Researcher: This site on the signal recognition particle from Hyphomicrobiales mixes greasy and charged side chains on helices. How can a nanobody cover the former while accommodating the latter?

The target is: MNRILAIGLCLLASGPALAWDEAQRNTLARSLATLLASEAACELSYSQDAIRLFIDKQVPANDMQFPTELTNSLFFRAEELKEMSASQKTAHCHQIERIARSYSFIK

The starting nanobody is: QVQLQESGGGLVQAGSSLRLACAATGSISRSFVLGWYRQAPGKQRGMVAIISYDGRTKYADSVKGRFTISRDNAKNTVYLQMNSLKPEDTATYYCHAVRLYLDDVTVRREEYWGQGTQVTVSS

Structure prediction before any mutation:
Amino acid sequence: MNRILAIGLCLLASGPALAWDEAQRNTLARSLATLLASEAACELSYSQDAIRLFIDKQVPANDMQFPTELTNSLFFRAEELKEMSASQKTAHCHQIERIARSYSFIK
Amino acid sequence: QVQLQESGGGLVQAGSSLRLACAATGSISRSFVLGWYRQAPGKQRGMVAIISYDGRTKYADSVKGRFTISRDNAKNTVYLQMNSLKPEDTATYYCHAVRLYLDDVTVRREEYWGQGTQVTVSS
């Protein structure tokens, strides 16, 4: 019990922003929208289990405004990605791969 | 179900202005992005302008500075003010409503199109 609780406390220490509010919801929703819209644009294939785990851990189960903010952001991000030059796309997708790997969306 | 009805098209001289309107009926949520697309004969349908519920906009490069999209959320209506019209703007203009959402973790698309309104710009 105590060793498992100590491991849990280490995980909590790595995530200090614990107050869930409108700003944190909107920031997370916009960030996730960018990642999800980039999956096709960057020719990646995300783990659906990893996405589900990310949402389950980060978003309170009863916050129905998170899906709304995510939806609002997805289409605009998809349209923005179409306008990137080849060099902008290379730089963007390189960073997306690093972020997606850090969340275990890809190996 | 959502229905979109365009109005305001017509035949005008180059340099003129027109204002298009599109009224949405049915269940338009704040998740929907509204917009205008256009298609000239023999060309693919392309984005002209889009606007979110909270007023964020995006324009095609060919219309920036000349066209303005706006939205009246109380009336579920989107407008396109088209100034300094050019013959190259001649097309059928379509109203569009779209949202992308997660079904579980799959991105899905829900979209609706109007029937189109003709804009013809003569030189």

Modeller: All structures and binding outcomes here are computed, not measured. Each mutant is compared with the template, the best design so far.

Researcher: Summarise the binding consequence of p.Arg30Leu/p.Arg56Met.

Modeller: Predicted binding is essentially unaltered, so the template stays. Binder position 30 remains peripheral. In CDR2, Met56 still lies against target Phe76, shedding both a salt bridge to Glu80 and a like-charge encounter with Arg77. Those changes may offset each other.

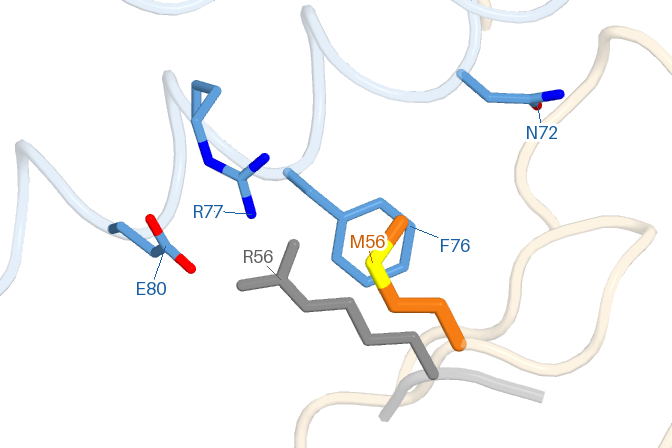
p.Arg56Met, with the old side chain gray, the new one orange, and target Asn72, Phe76, Arg77 and Glu80 blue. Dashes in these pictures mark polar contacts in a single prediction; the text goes by what most predictions agree on, which may be fewer bonds.

Researcher: Would you expect p.Phe32Leu to help engage the target?

Modeller: No, modelled engagement seems unaffected, and it isn't kept. CDR1's Phe32 only grazes target Asn72 and leucine makes no lasting contact, so little appears to be at stake.

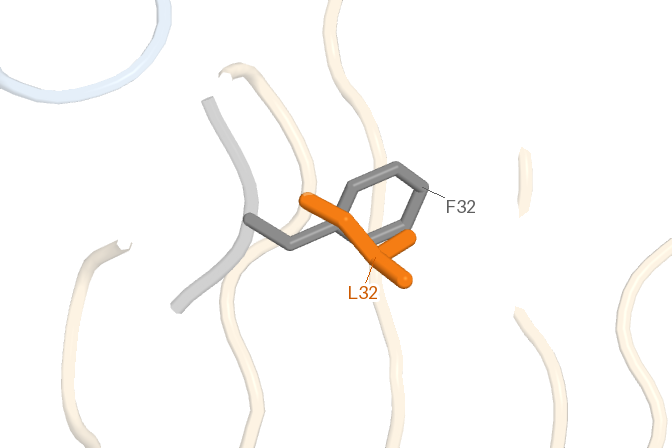
p.Phe32Leu, with no target residue near enough to draw.

Researcher: Is p.Tyr59Lys predicted to improve on the template?

Modeller: No, it is roughly equal, and the template stands. Neither side chain at this CDR2 position consistently reaches the target.

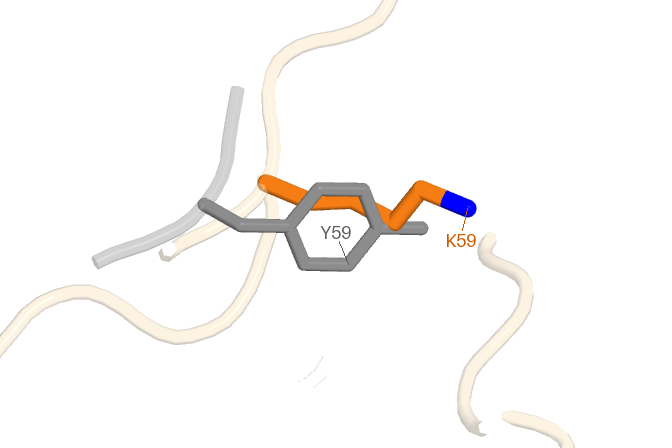
p.Tyr59Lys, with no target residue within drawing range.

Researcher: Does p.Arg30Glu/p.Tyr101Thr compromise binding?

Modeller: No, it's a predicted improvement and becomes the template. CDR1's position 30 loses its faint contact with the target, while CDR3's position 101 still skims target Thr71. Elsewhere, binder Tyr37 gains a hydrogen bond to target Glu79 and binder Leu100 settles against Thr71, though some other packing is lost. The benefit may be indirect, and neither substitution can be credited alone.

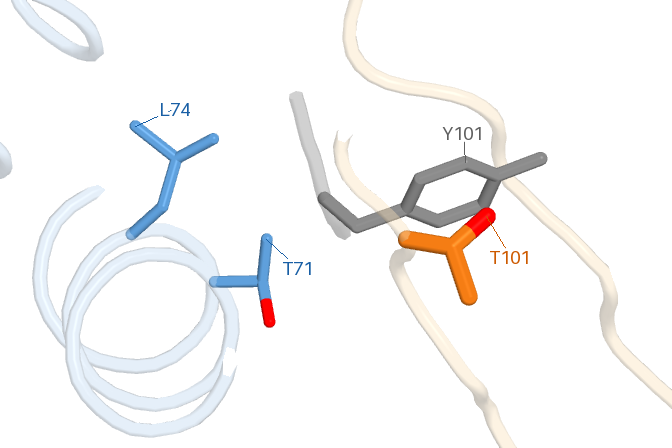
p.Tyr101Thr beside target Thr71 and Leu74.

Researcher: If p.Arg109Phe were the only difference from the template, would binding remain the same?

Modeller: No, it is predicted to fall sharply, so Arg109 stays. The new CDR3 ring presses on target Phe75, which arginine only brushes, but the pose shifts. Binder Ile50 leaves target Glu79, and binder Arg56 loses its hydrogen bond to Ser73. The rearrangement apparently costs more than the new packing returns.

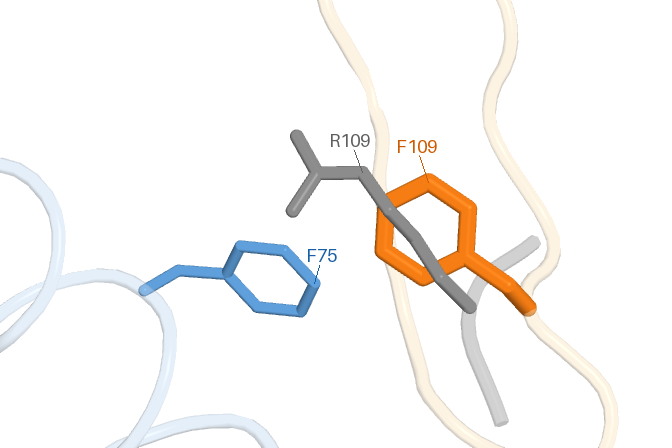
p.Arg109Phe near target Phe75, with the old binder laid onto the new pose.

Researcher: Would you expect p.Leu100Trp/p.Val105Glu to loosen the hold?

Modeller: Yes, the modelled hold loosens greatly, and the pair is dropped. In the template's CDR3, Leu100 nestles against target Thr71, Leu74 and Phe75, and Val105 against target Gln48, Ile51 and Arg52. The mutant cannot be placed reliably, so excess bulk and a partly buried charge are only possible explanations.

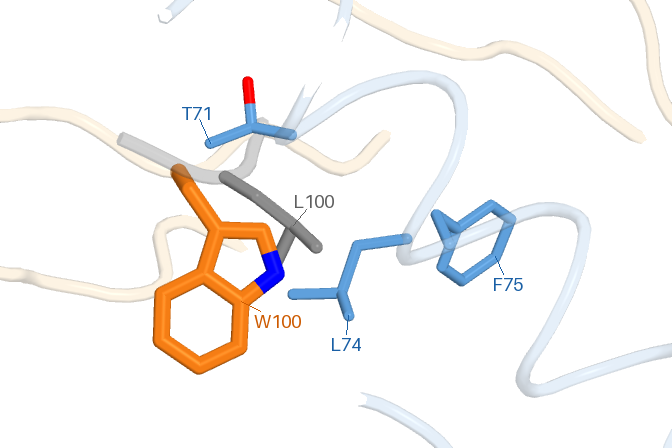
p.Leu100Trp laid onto the earlier pose, with target Thr71, Leu74 and Phe75.

Researcher: Summarise what p.Thr57Val/p.His96Phe does to binding.

Modeller: Predicted binding is enhanced, and both are carried forward. CDR2's position 57 still only grazes target Phe76. In CDR3, Phe96 rests against target Phe75, which histidine scarcely reaches. Aromatic packing is a plausible cause, although the pair doesn't isolate it.

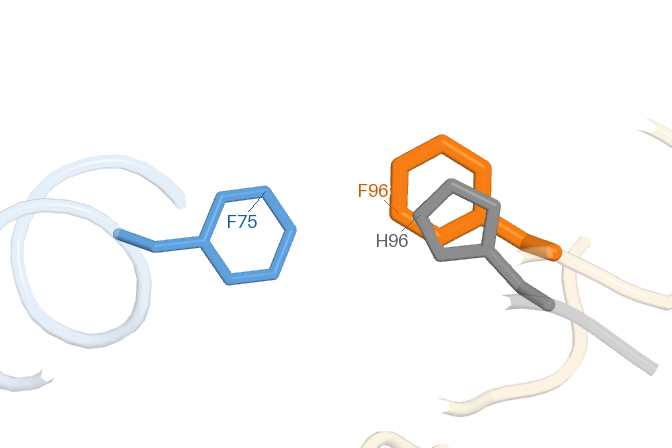
p.His96Phe beside target Phe75.

Researcher: Should p.Ile50Arg help engagement?

Modeller: No, it is expected to hinder it severely, so isoleucine stays. CDR2's Ile50 lies against target Phe75, Phe76 and Glu79, whereas the mutant has no dependable pose. Despite the nearby glutamate, a long, charged side chain probably suits those rings poorly.

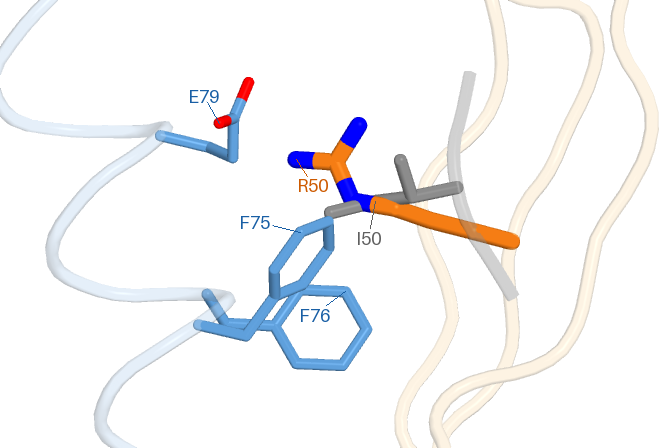
p.Ile50Arg with target Phe75, Phe76 and Glu79.

Researcher: Is p.Leu102Trp an improvement?

Modeller: No, it is a large predicted step backward and is set aside. CDR3's Leu102 lightly brushes target Pro67, Leu70 and Thr71, while tryptophan packs against target Leu36, Ile55 and Leu70. This added contact doesn't explain the decline.

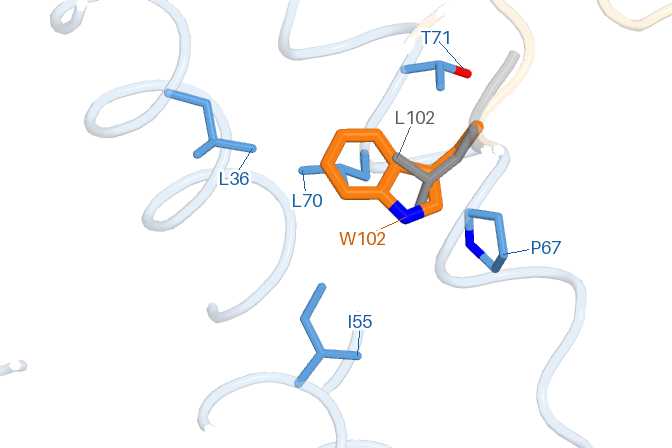
p.Leu102Trp among target Leu36, Ile55, Pro67, Leu70 and Thr71.

Researcher: Does p.Phe96Tyr/p.Val107Met compromise binding?

Modeller: Yes, predicted binding suffers badly, and neither is kept. These CDR3 positions retain their target partners, Phe75 and Leu74 respectively, so the contacts offer no clear cause. The added hydroxyl or the longer methionine might fit poorly.

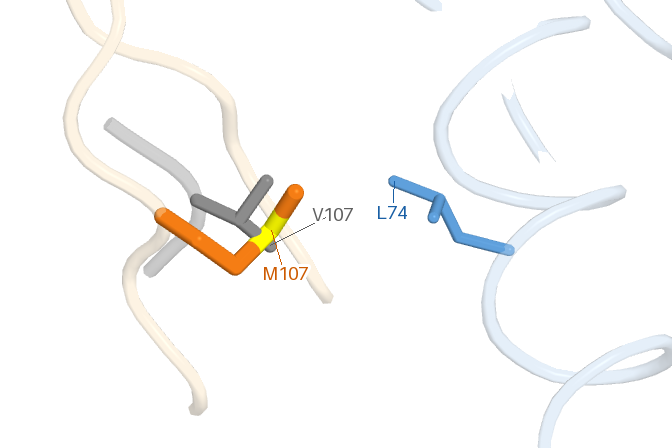
p.Val107Met beside target Leu74.

Researcher: With only p.Leu100Trp/p.Asp104Ile changed, would binding remain the same?

Modeller: No, computed binding decreases steeply, and the template stays. No trustworthy pose emerges. Isoleucine cannot form the salt bridge from CDR3's Asp104 to target Arg52, and tryptophan may overcrowd Leu100's place. Both mutants containing Trp100 fare poorly, but neither tests it alone.

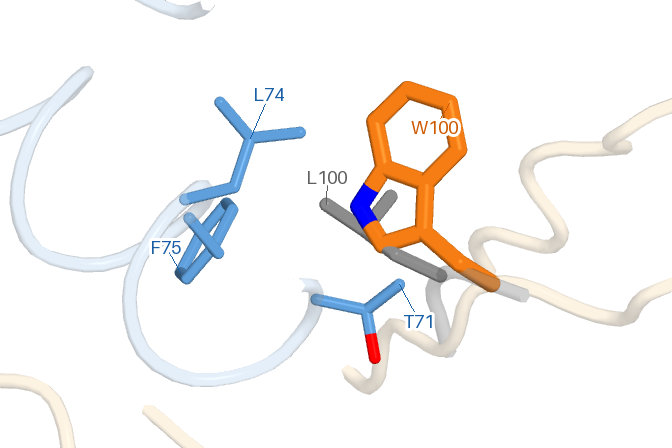
p.Leu100Trp superimposed on the earlier pose, near target Thr71, Leu74 and Phe75.

Researcher: Would p.Val33Phe/p.Val98Arg loosen the hold?

Modeller: Yes, the predicted hold is far weaker, so both are discarded. CDR1's Val33 meets target Phe75 and Phe76, and CDR3's Val98 also meets Phe75. The mutant's placement is uncertain, but added bulk, charge or both could disrupt this compact hydrophobic cluster.

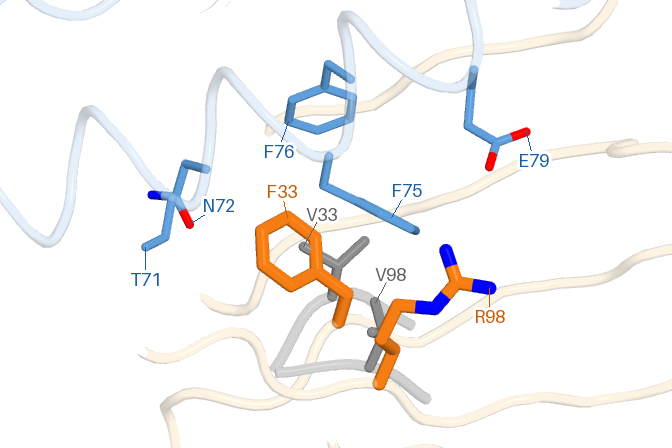
p.Val33Phe/p.Val98Arg with target Thr71, Asn72, Phe75, Phe76 and Glu79.

Researcher: What is the binding consequence of p.Ile51Leu?

Modeller: Modelled binding is about the same, leaving the template unchanged. Either isomer at this CDR2 position merely skims target Phe76. A salt bridge appears between binder Arg56 and target Glu69 without evident benefit.

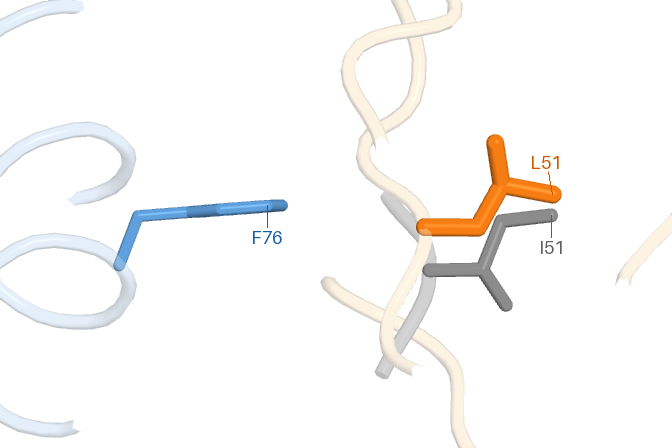
p.Ile51Leu near target Phe76.

Researcher: Would you expect p.Lys58Asn/p.Val105Gln to help?

Modeller: No, it is predicted to hinder engagement greatly and isn't adopted. CDR2's Lys58 lies along target Phe76 and Glu80 and forms a salt bridge with Glu83. Asparagine lacks that reach and charge, while Gln105 puts a polar group where valine meets target Ile51. Either could matter, and there is no reliable pose to consult.

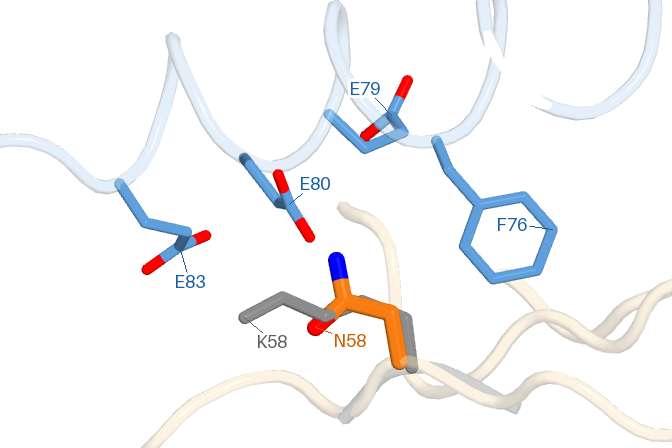
p.Lys58Asn with target Phe76, Glu79, Glu80 and Glu83.

Researcher: Does p.Ile50Tyr improve on the template?

Modeller: No, the prediction is a major step backward, so Ile50 remains. Tyrosine still meets target Phe75, Phe76 and Glu79. However, framework Tyr37 and Met47 lose their contacts with Glu79, and binder Lys58 comes off target Glu80. Despite new contacts elsewhere, the larger ring seems to unsettle its neighbours.

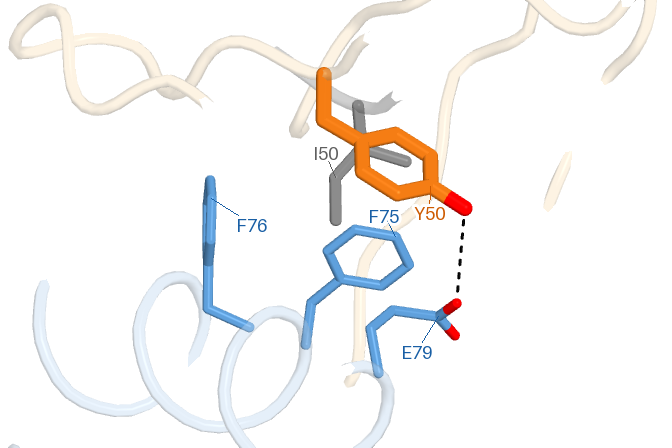
p.Ile50Tyr beside target Phe75, Phe76 and Glu79.

Researcher: Does p.Val33Ile compromise binding?

Modeller: No, it's a computed improvement and becomes the template. This CDR1 residue keeps the same target partners, Phe75 and Phe76. Isoleucine retains valine's branching and adds one carbon, which may fill the space against the rings more snugly.

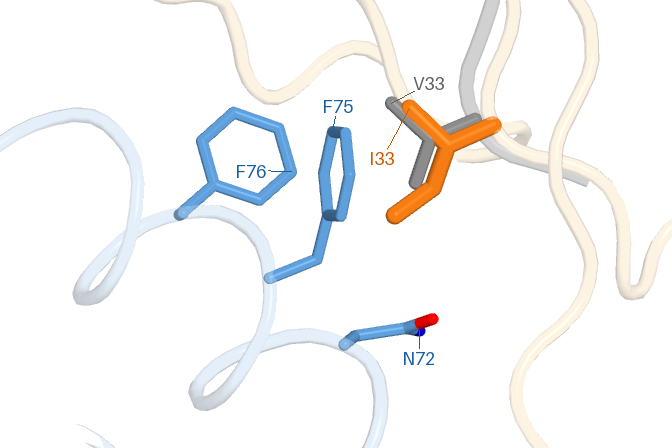
p.Val33Ile with target Asn72, Phe75 and Phe76.

Researcher: If p.Thr101Ile/p.Val107Ala were the only difference, would binding stay the same?

Modeller: No, it is expected to decrease, and the pair is left out. In CDR3, Ala107 hardly reaches target Leu74, which valine covers, and Ile101 loses threonine's light contact with target Thr71. Binder Leu100 also loses its backbone hydrogen bond to Thr71, although binder Leu102 now packs there. Thinner packing and an altered loop could both contribute.

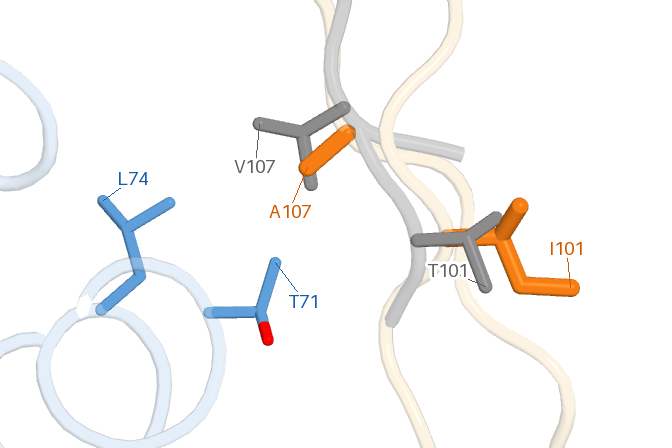
p.Thr101Ile/p.Val107Ala near target Thr71 and Leu74.

Researcher: Which design comes out best overall?

Modeller: The one carrying p.Arg30Glu/p.Val33Ile/p.Thr57Val/p.His96Phe/p.Tyr101Thr. Its predicted binding is far better than the starting nanobody's, with moderate confidence in the interface.

Its sequence is: QVQLQESGGGLVQAGSSLRLACAATGSISESFILGWYRQAPGKQRGMVAIISYDGRVKYADSVKGRFTISRDNAKNTVYLQMNSLKPEDTATYYCFAVRLTLDDVTVRREEYWGQGTQVTVSS

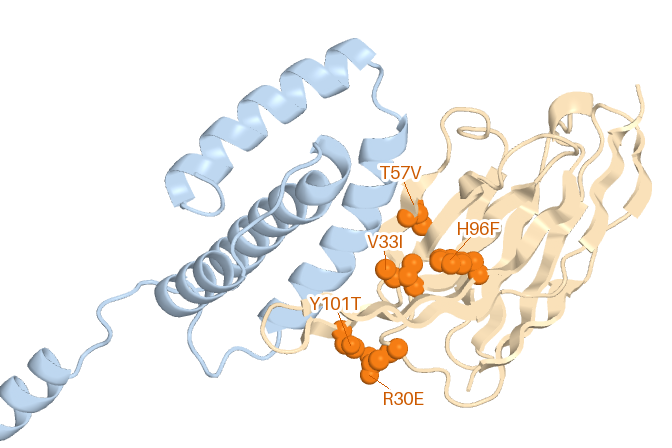
The final complex, with the target pale blue, the binder pale orange and side chains differing from the start as orange spheres.

Researcher: What does this target want from a binder?

Modeller: The predictions favor closely fitted hydrophobic side chains over target Leu74, Phe75 and Phe76. That means branched aliphatic residues at binder Ile33, Ile50, Val98, Leu100 and Val107, plus an aromatic ring at Phe96. Binder Val105 extends the cover to target Ile51.

Around that core, the favored design keeps polar links from binder to target: Asp104 to Arg52, Tyr37 to Glu79, Arg56 to Ser73, and the Leu100 backbone to Thr71. It also keeps the long Lys58 against target Phe76 and Glu80. Peripheral binder positions 32, 51 and 59 tolerate the substitutions tried.

The predictions argue against arginine or tyrosine at binder position 50, tryptophan at 102 and phenylalanine at 109. Paired substitutions suggest, less certainly, avoiding bulky residues at 33 and 100, charge at 98, polarity at 105, tyrosine at 96, a size change at 107, and loss of charge at 58 or 104. Overall, they favor a snug fit over added bulk.